A minibinder against a Synechococcales SDR oxidoreductase

This site on an SDR family NAD(P)-dependent oxidoreductase from Synechococcales posed a problem of mixed chemistry. A strand offered backbone groups for hydrogen bonding, while the neighboring helices and loops presented hydrophobic side chains among polar and charged ones.

Target sequence: MASGTTVVVGAAHGIGAAIARRVARETWTSKLIIAGISDEPMHALASELSRDDLPVEVVHVDLADQSSIAALVAATGEAERVAIAAGIYTSAPALETTREQIDSVMAINLFGVFFTAQGYSR

Starting minibinder, 68 residues: MSEKLRQLLERLLELLIEARIKYPGDPDVQLVVFVEKEGNKIKLSLYVAREEDDDYKKTLFGSIEATN

In the starting model, the binder's first strand paired with target Glu80, Val82 and Ile84. Its helix lay against the target helix bearing Phe114, and its other strands reached the one bearing Ile15 and Arg22. All structures and binding effects here were computed, and only experiments could confirm them. Each candidate was compared with the parent sequence, meaning the best design up to that point.

The first candidate carried L13K, at a binder helix leucine that touched target Phe114. Were it adopted, the prediction ran, the target would be held about equally tightly. Lysine kept the contact, probably because its methylene chain could stand in for leucine. The parent sequence was retained.

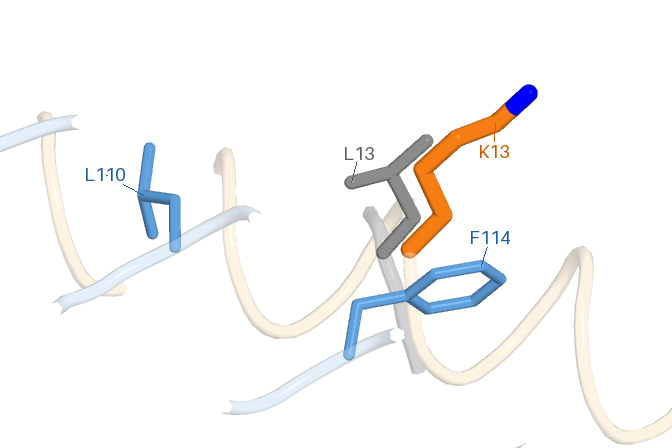
L13K beside target Leu110 and Phe114, with the old side chain gray, the new one orange and target residues blue. The close-ups each come from a single predicted structure, whose polar contacts are dashed; the description keeps to bonds found in a majority of the models.

Next came R20N, at a helix arginine touching target Asn109, with L44F, at a second-strand leucine that only grazed target Ser121. In the model, the pair seemed to help binding. Binder Asn20 still met target Asn109 and Phe44 reached target Ala117, while binder Pro27 and Val35 gained contacts with target Tyr89 and Val82, respectively. The larger ring may have filled spare room, though neither change was tested alone. This candidate became the parent sequence.

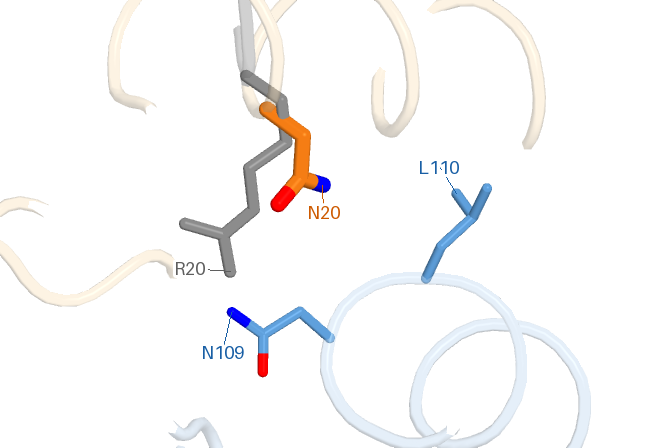
R20N beside target Asn109 and Leu110.

L9E replaced a helix leucine resting on target Phe114 and Gln118, and V35L a first-strand valine against target Val82 and Ala117. Judged against the parent sequence, they conferred no real change in predicted binding and were left out. Binder Glu9 added a hydrogen bond to target Gln118 and a salt bridge to Arg122, while Leu35 traded target Ala117 for Tyr120. The new polar bonds may only have repaid the cost of shedding water.

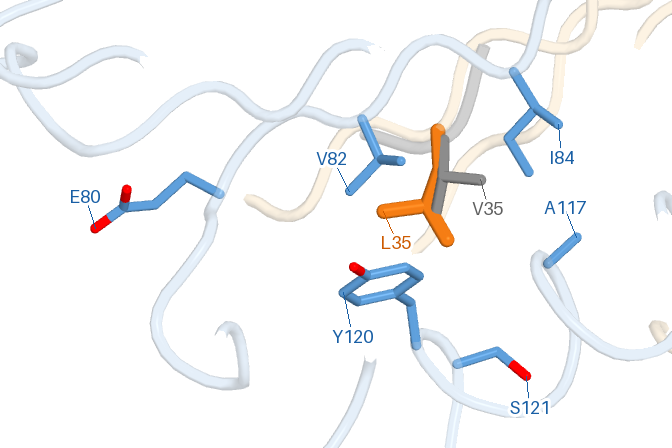
V35L among target Glu80, Val82, Ile84, Ala117, Tyr120 and Ser121.

V33I enlarged a first-strand valine that touched target Ile84 and Val113. The sequence containing it was predicted to bind far more loosely and was dropped. The backbone bond to target Ile84 survived, but side-chain contact with it vanished, and binder Leu16, Ile17 and Pro27 lost contacts too. One extra carbon apparently sufficed to crowd a closely fitted spot.

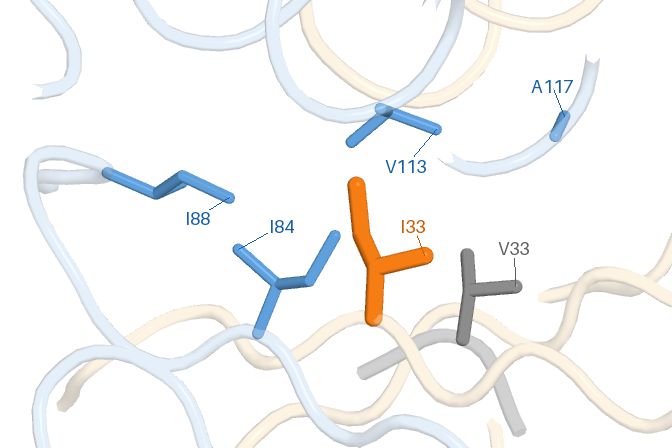
V33I among target Ile84, Ile88, Val113 and Ala117.

L9Y altered the leucine on target Phe114 and Gln118. Alongside it, Y56I replaced a third-strand tyrosine that covered target Ile15, Ala18, Ile19 and Arg22 and hydrogen-bonded to that arginine. Predicted affinity after these changes was reduced, and neither was kept. Binder Tyr9 gained a hydrogen bond to target Ser121, but Ile56 reached only target Ala18. Losing the broad coverage at position 56 seemed the likelier cause.

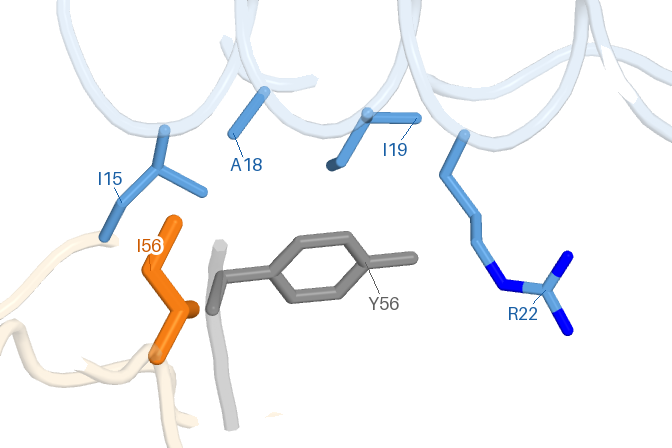
Y56I beside target Ile15, Ala18, Ile19 and Arg22.

E36D shortened a first-strand glutamate that brushed target Glu80. The computed outcome was no real change in binding, so the parent sequence stood. Aspartate made only glancing contact with target Glu80 and Arg81, suggesting that neither acid contributed much.

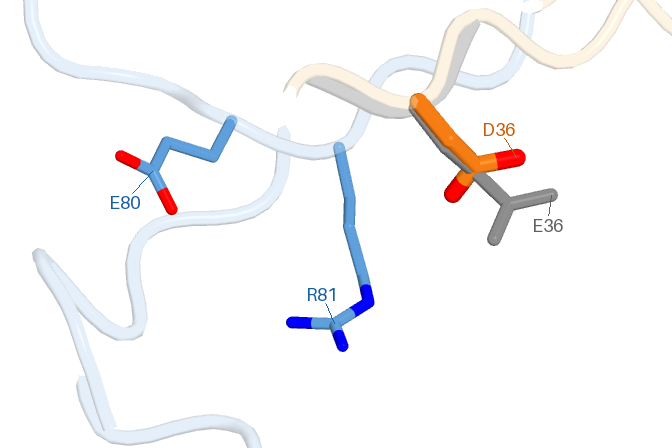
E36D near target Glu80 and Arg81.

L9F, again at the leucine facing target Phe114 and Gln118, came with V32A, at a first-strand valine against target Ile19 and Ala85. With both adopted, the target was expected to be held far more weakly, and they were discarded. Binder Phe9 kept its partners and added target Ser121, but Ala32 scarcely reached its own, and binder Val33 lost side-chain contact with target Ile84. A gap left by alanine was a plausible, though unisolated, cause.

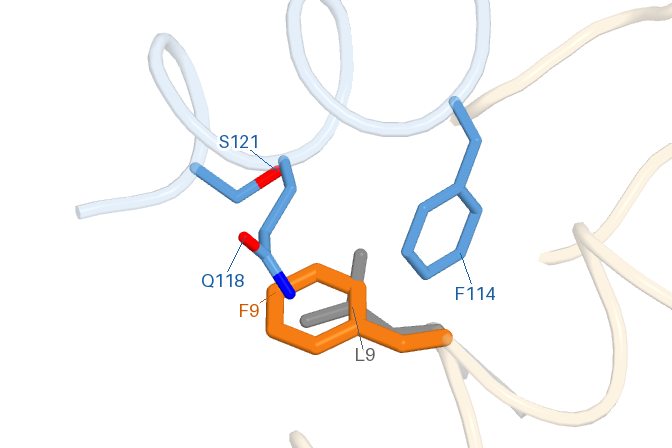
L9F beside target Phe114, Gln118 and Ser121.

D55F replaced the third-strand aspartate that formed a salt bridge with target Arg22, and Y56V the tyrosine bonded to the same arginine. On the computed evidence, the pair seemed to hurt binding and was not taken up. Binder Phe55 found no lasting partner, and Val56 touched only target Ile15. Purely hydrophobic side chains probably served this partly charged patch poorly.

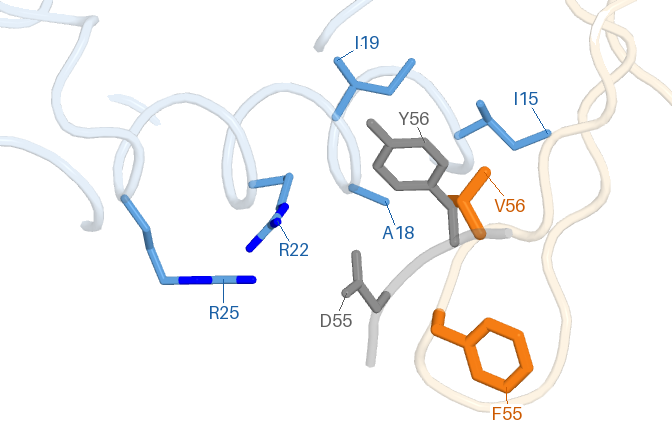
Y56V and D55F near target Ile15, Ala18, Ile19, Arg22 and Arg25.

G25I put a side chain on a loop glycine at the fringe of target Tyr89 and Thr90. Relative to the parent sequence, it conferred essentially no change in modelled binding and was set aside. Isoleucine merely skimmed target Thr90 and Thr97, presumably burying too little surface to matter.

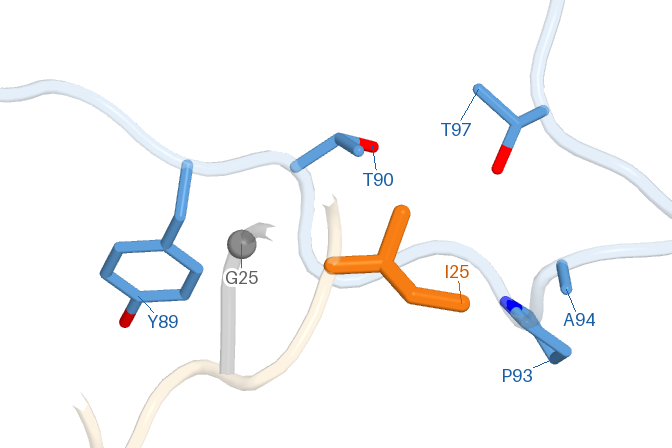
G25I near target Tyr89, Thr90, Pro93, Ala94 and Thr97.

L31A trimmed a first-strand leucine in marginal contact with target Ile84 and Ala85. This sequence bound more loosely in the prediction and was rejected. Alanine's contacts were equally marginal, and binder Glu51 lost touch with target Ile15. The local contacts did not explain the result; the leucine may have supported the binder's own fold.

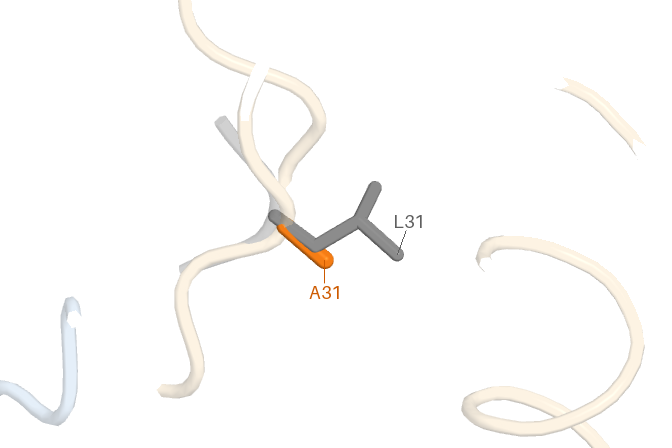
L31A, with no target residue close enough to be drawn.

F34L changed a first-strand phenylalanine lying on target Ala83, while Y56R replaced the tyrosine spanning target Ile15 to Arg22. Modelled affinity afterward was reduced, leaving the parent sequence in place. Binder Leu34 still met target Ala83, but Arg56 sat near target Arg25, and hydrogen bonds rearranged around binder Gln30 and Leu31. Charge repulsion may have compounded the loss of the tyrosine.

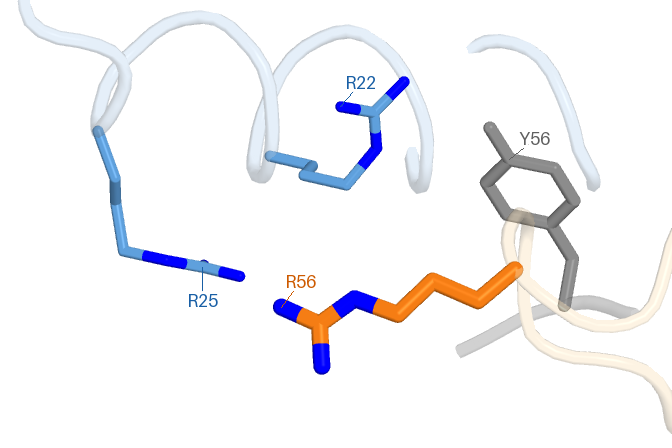
Y56R near target Arg22 and Arg25, with the old binder laid onto the new pose.

V32M lengthened the valine against target Ile19 and Ala85, and I42H replaced a second-strand isoleucine touching target Ser121. The predicted outcome was a large loss of binding, and both were abandoned. Each position kept its partners, and binder His42 added a hydrogen bond to the backbone of target Ser121. However, binder Val35 and Phe44 lost their packing against target Val82 and Ala117, so either new side chain may have disturbed the wider fit.

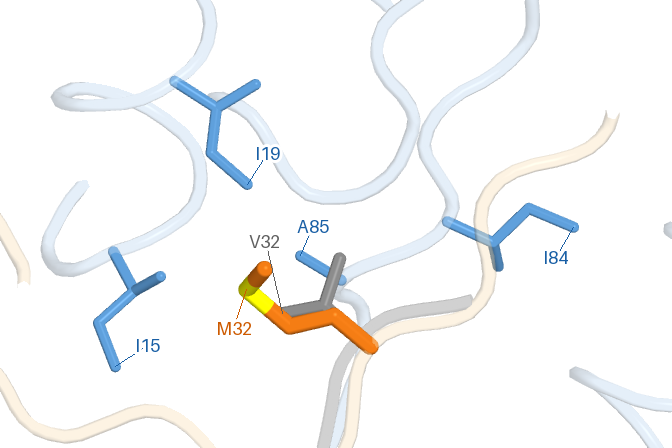
V32M among target Ile15, Ile19, Ile84 and Ala85.

V35S replaced the valine against target Val82 and Ala117, and A49G a second-strand alanine on target Ile15. If these were adopted, the model indicated, the target would be held more weakly. Binder Ser35 preserved the backbone bond but not the hydrophobic contacts, and Gly49 hardly reached target Ile15. New contacts from binder Lys37 and Phe44 apparently could not make up for the lost nonpolar surface. Neither change went forward.

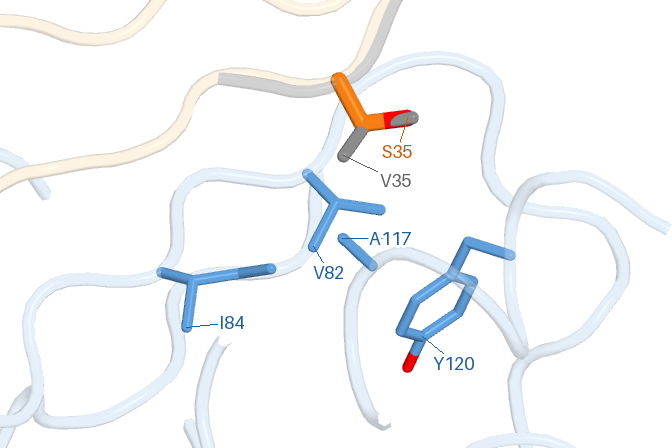
V35S among target Val82, Ile84, Ala117 and Tyr120.

V33E introduced an acid where valine had touched target Ile84 and Val113. In the calculation it seemed to hurt binding, and it was not kept. Glutamate retained the strand pairing, met target Asn109 and hydrogen-bonded to the backbone of target Gly112. The pose shifted, taking binder Leu9 and Leu12 off target Phe114, perhaps to accommodate a charge in hydrophobic surroundings.

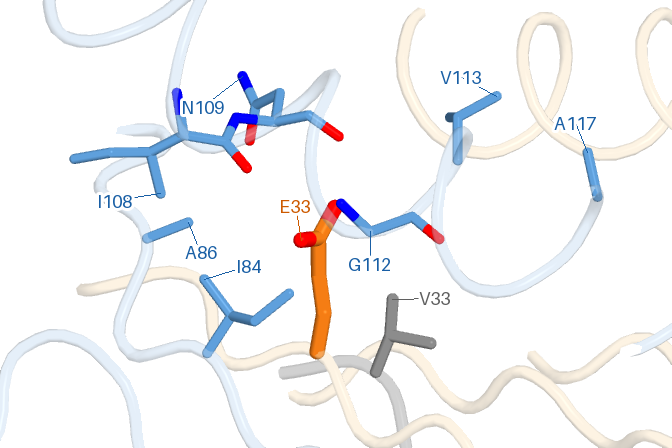
V33E among target Ile84, Ala86, Ile108, Asn109, Gly112, Val113 and Ala117.

N20P replaced the helix asparagine touching target Asn109, and Y56H the tyrosine bonded to target Arg22. Judged against the parent sequence, they conferred greatly diminished predicted binding and were discarded. Binder Pro20 only grazed target Ile88, His56 had no stable contact, and the first strand's contacts rearranged. Proline, lacking a backbone NH, may have distorted the helix on top of the tyrosine's loss.

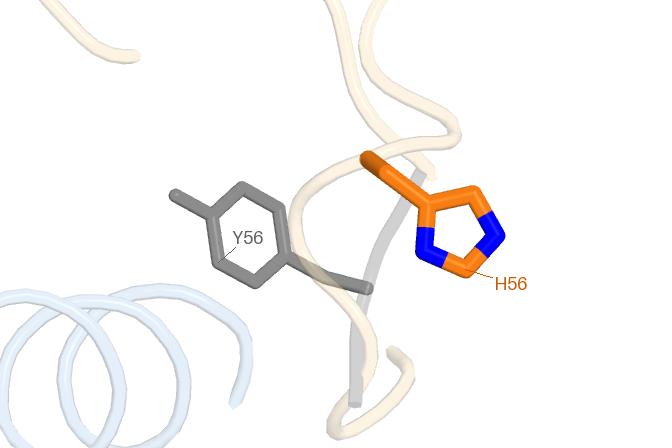
Y56H, with the old binder laid onto the new pose and no target residue close enough to be drawn.

P24F replaced a loop proline that had no consistent contact with the target. The sequence containing it was predicted to bind more tightly, and the change was kept. Phenylalanine settled against target Thr90 and Ile102, probably extending the interface by burying additional nonpolar surface.

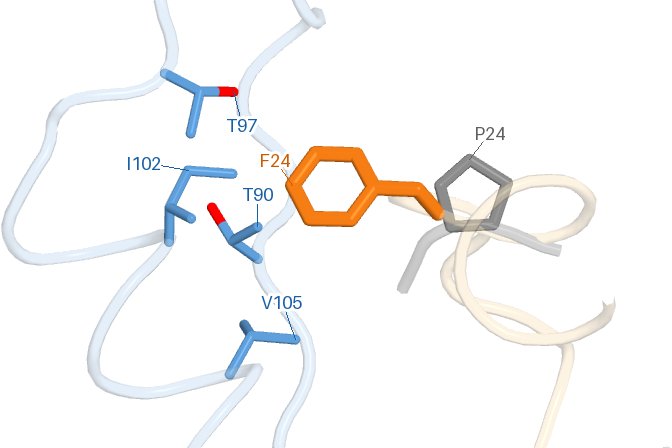
P24F beside target Thr90, Thr97, Ile102 and Val105.

The best design overall combined R20N, P24F and L44F. It was predicted to bind better than the start, with a confidently modelled interface.

Final sequence: MSEKLRQLLERLLELLIEANIKYFGDPDVQLVVFVEKEGNKIKFSLYVAREEDDDYKKTLFGSIEATN

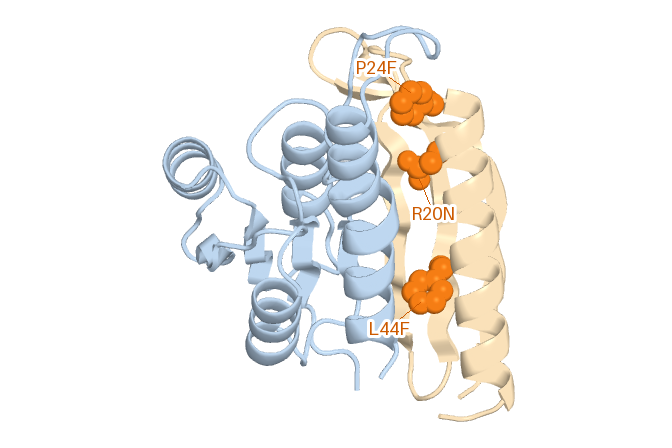
The final complex, with the target pale blue, the binder pale orange and side chains that differ from the start as orange spheres.

The predictions favored a binder that paired with the target strand through the backbones of Val33, Val35 and Lys37 and surrounded that pairing with closely fitted hydrophobic side chains. Binder position 33 preferred valine to both isoleucine and glutamate, and position 31 preferred leucine to alanine. Evidence from paired changes supported valine at 32 and valine or leucine at 35. Binder helix leucines covered target Phe114, although lysine was tolerated at 13. Phenylalanine at 24 helped by itself, while Asn20 and Phe44 were favored as a pair.

Around target Arg22, the predictions favored binder Asp55 for its charge and Tyr56 for its ring and hydrogen bonding. Every candidate lacking that tyrosine fared worse, though each carried a second change. The models argued against crowding or hollowing out the first strand's contacts, placing positive charge near the target's arginines there or proline in the helix, and counting on a new hydrogen bond to offset lost packing.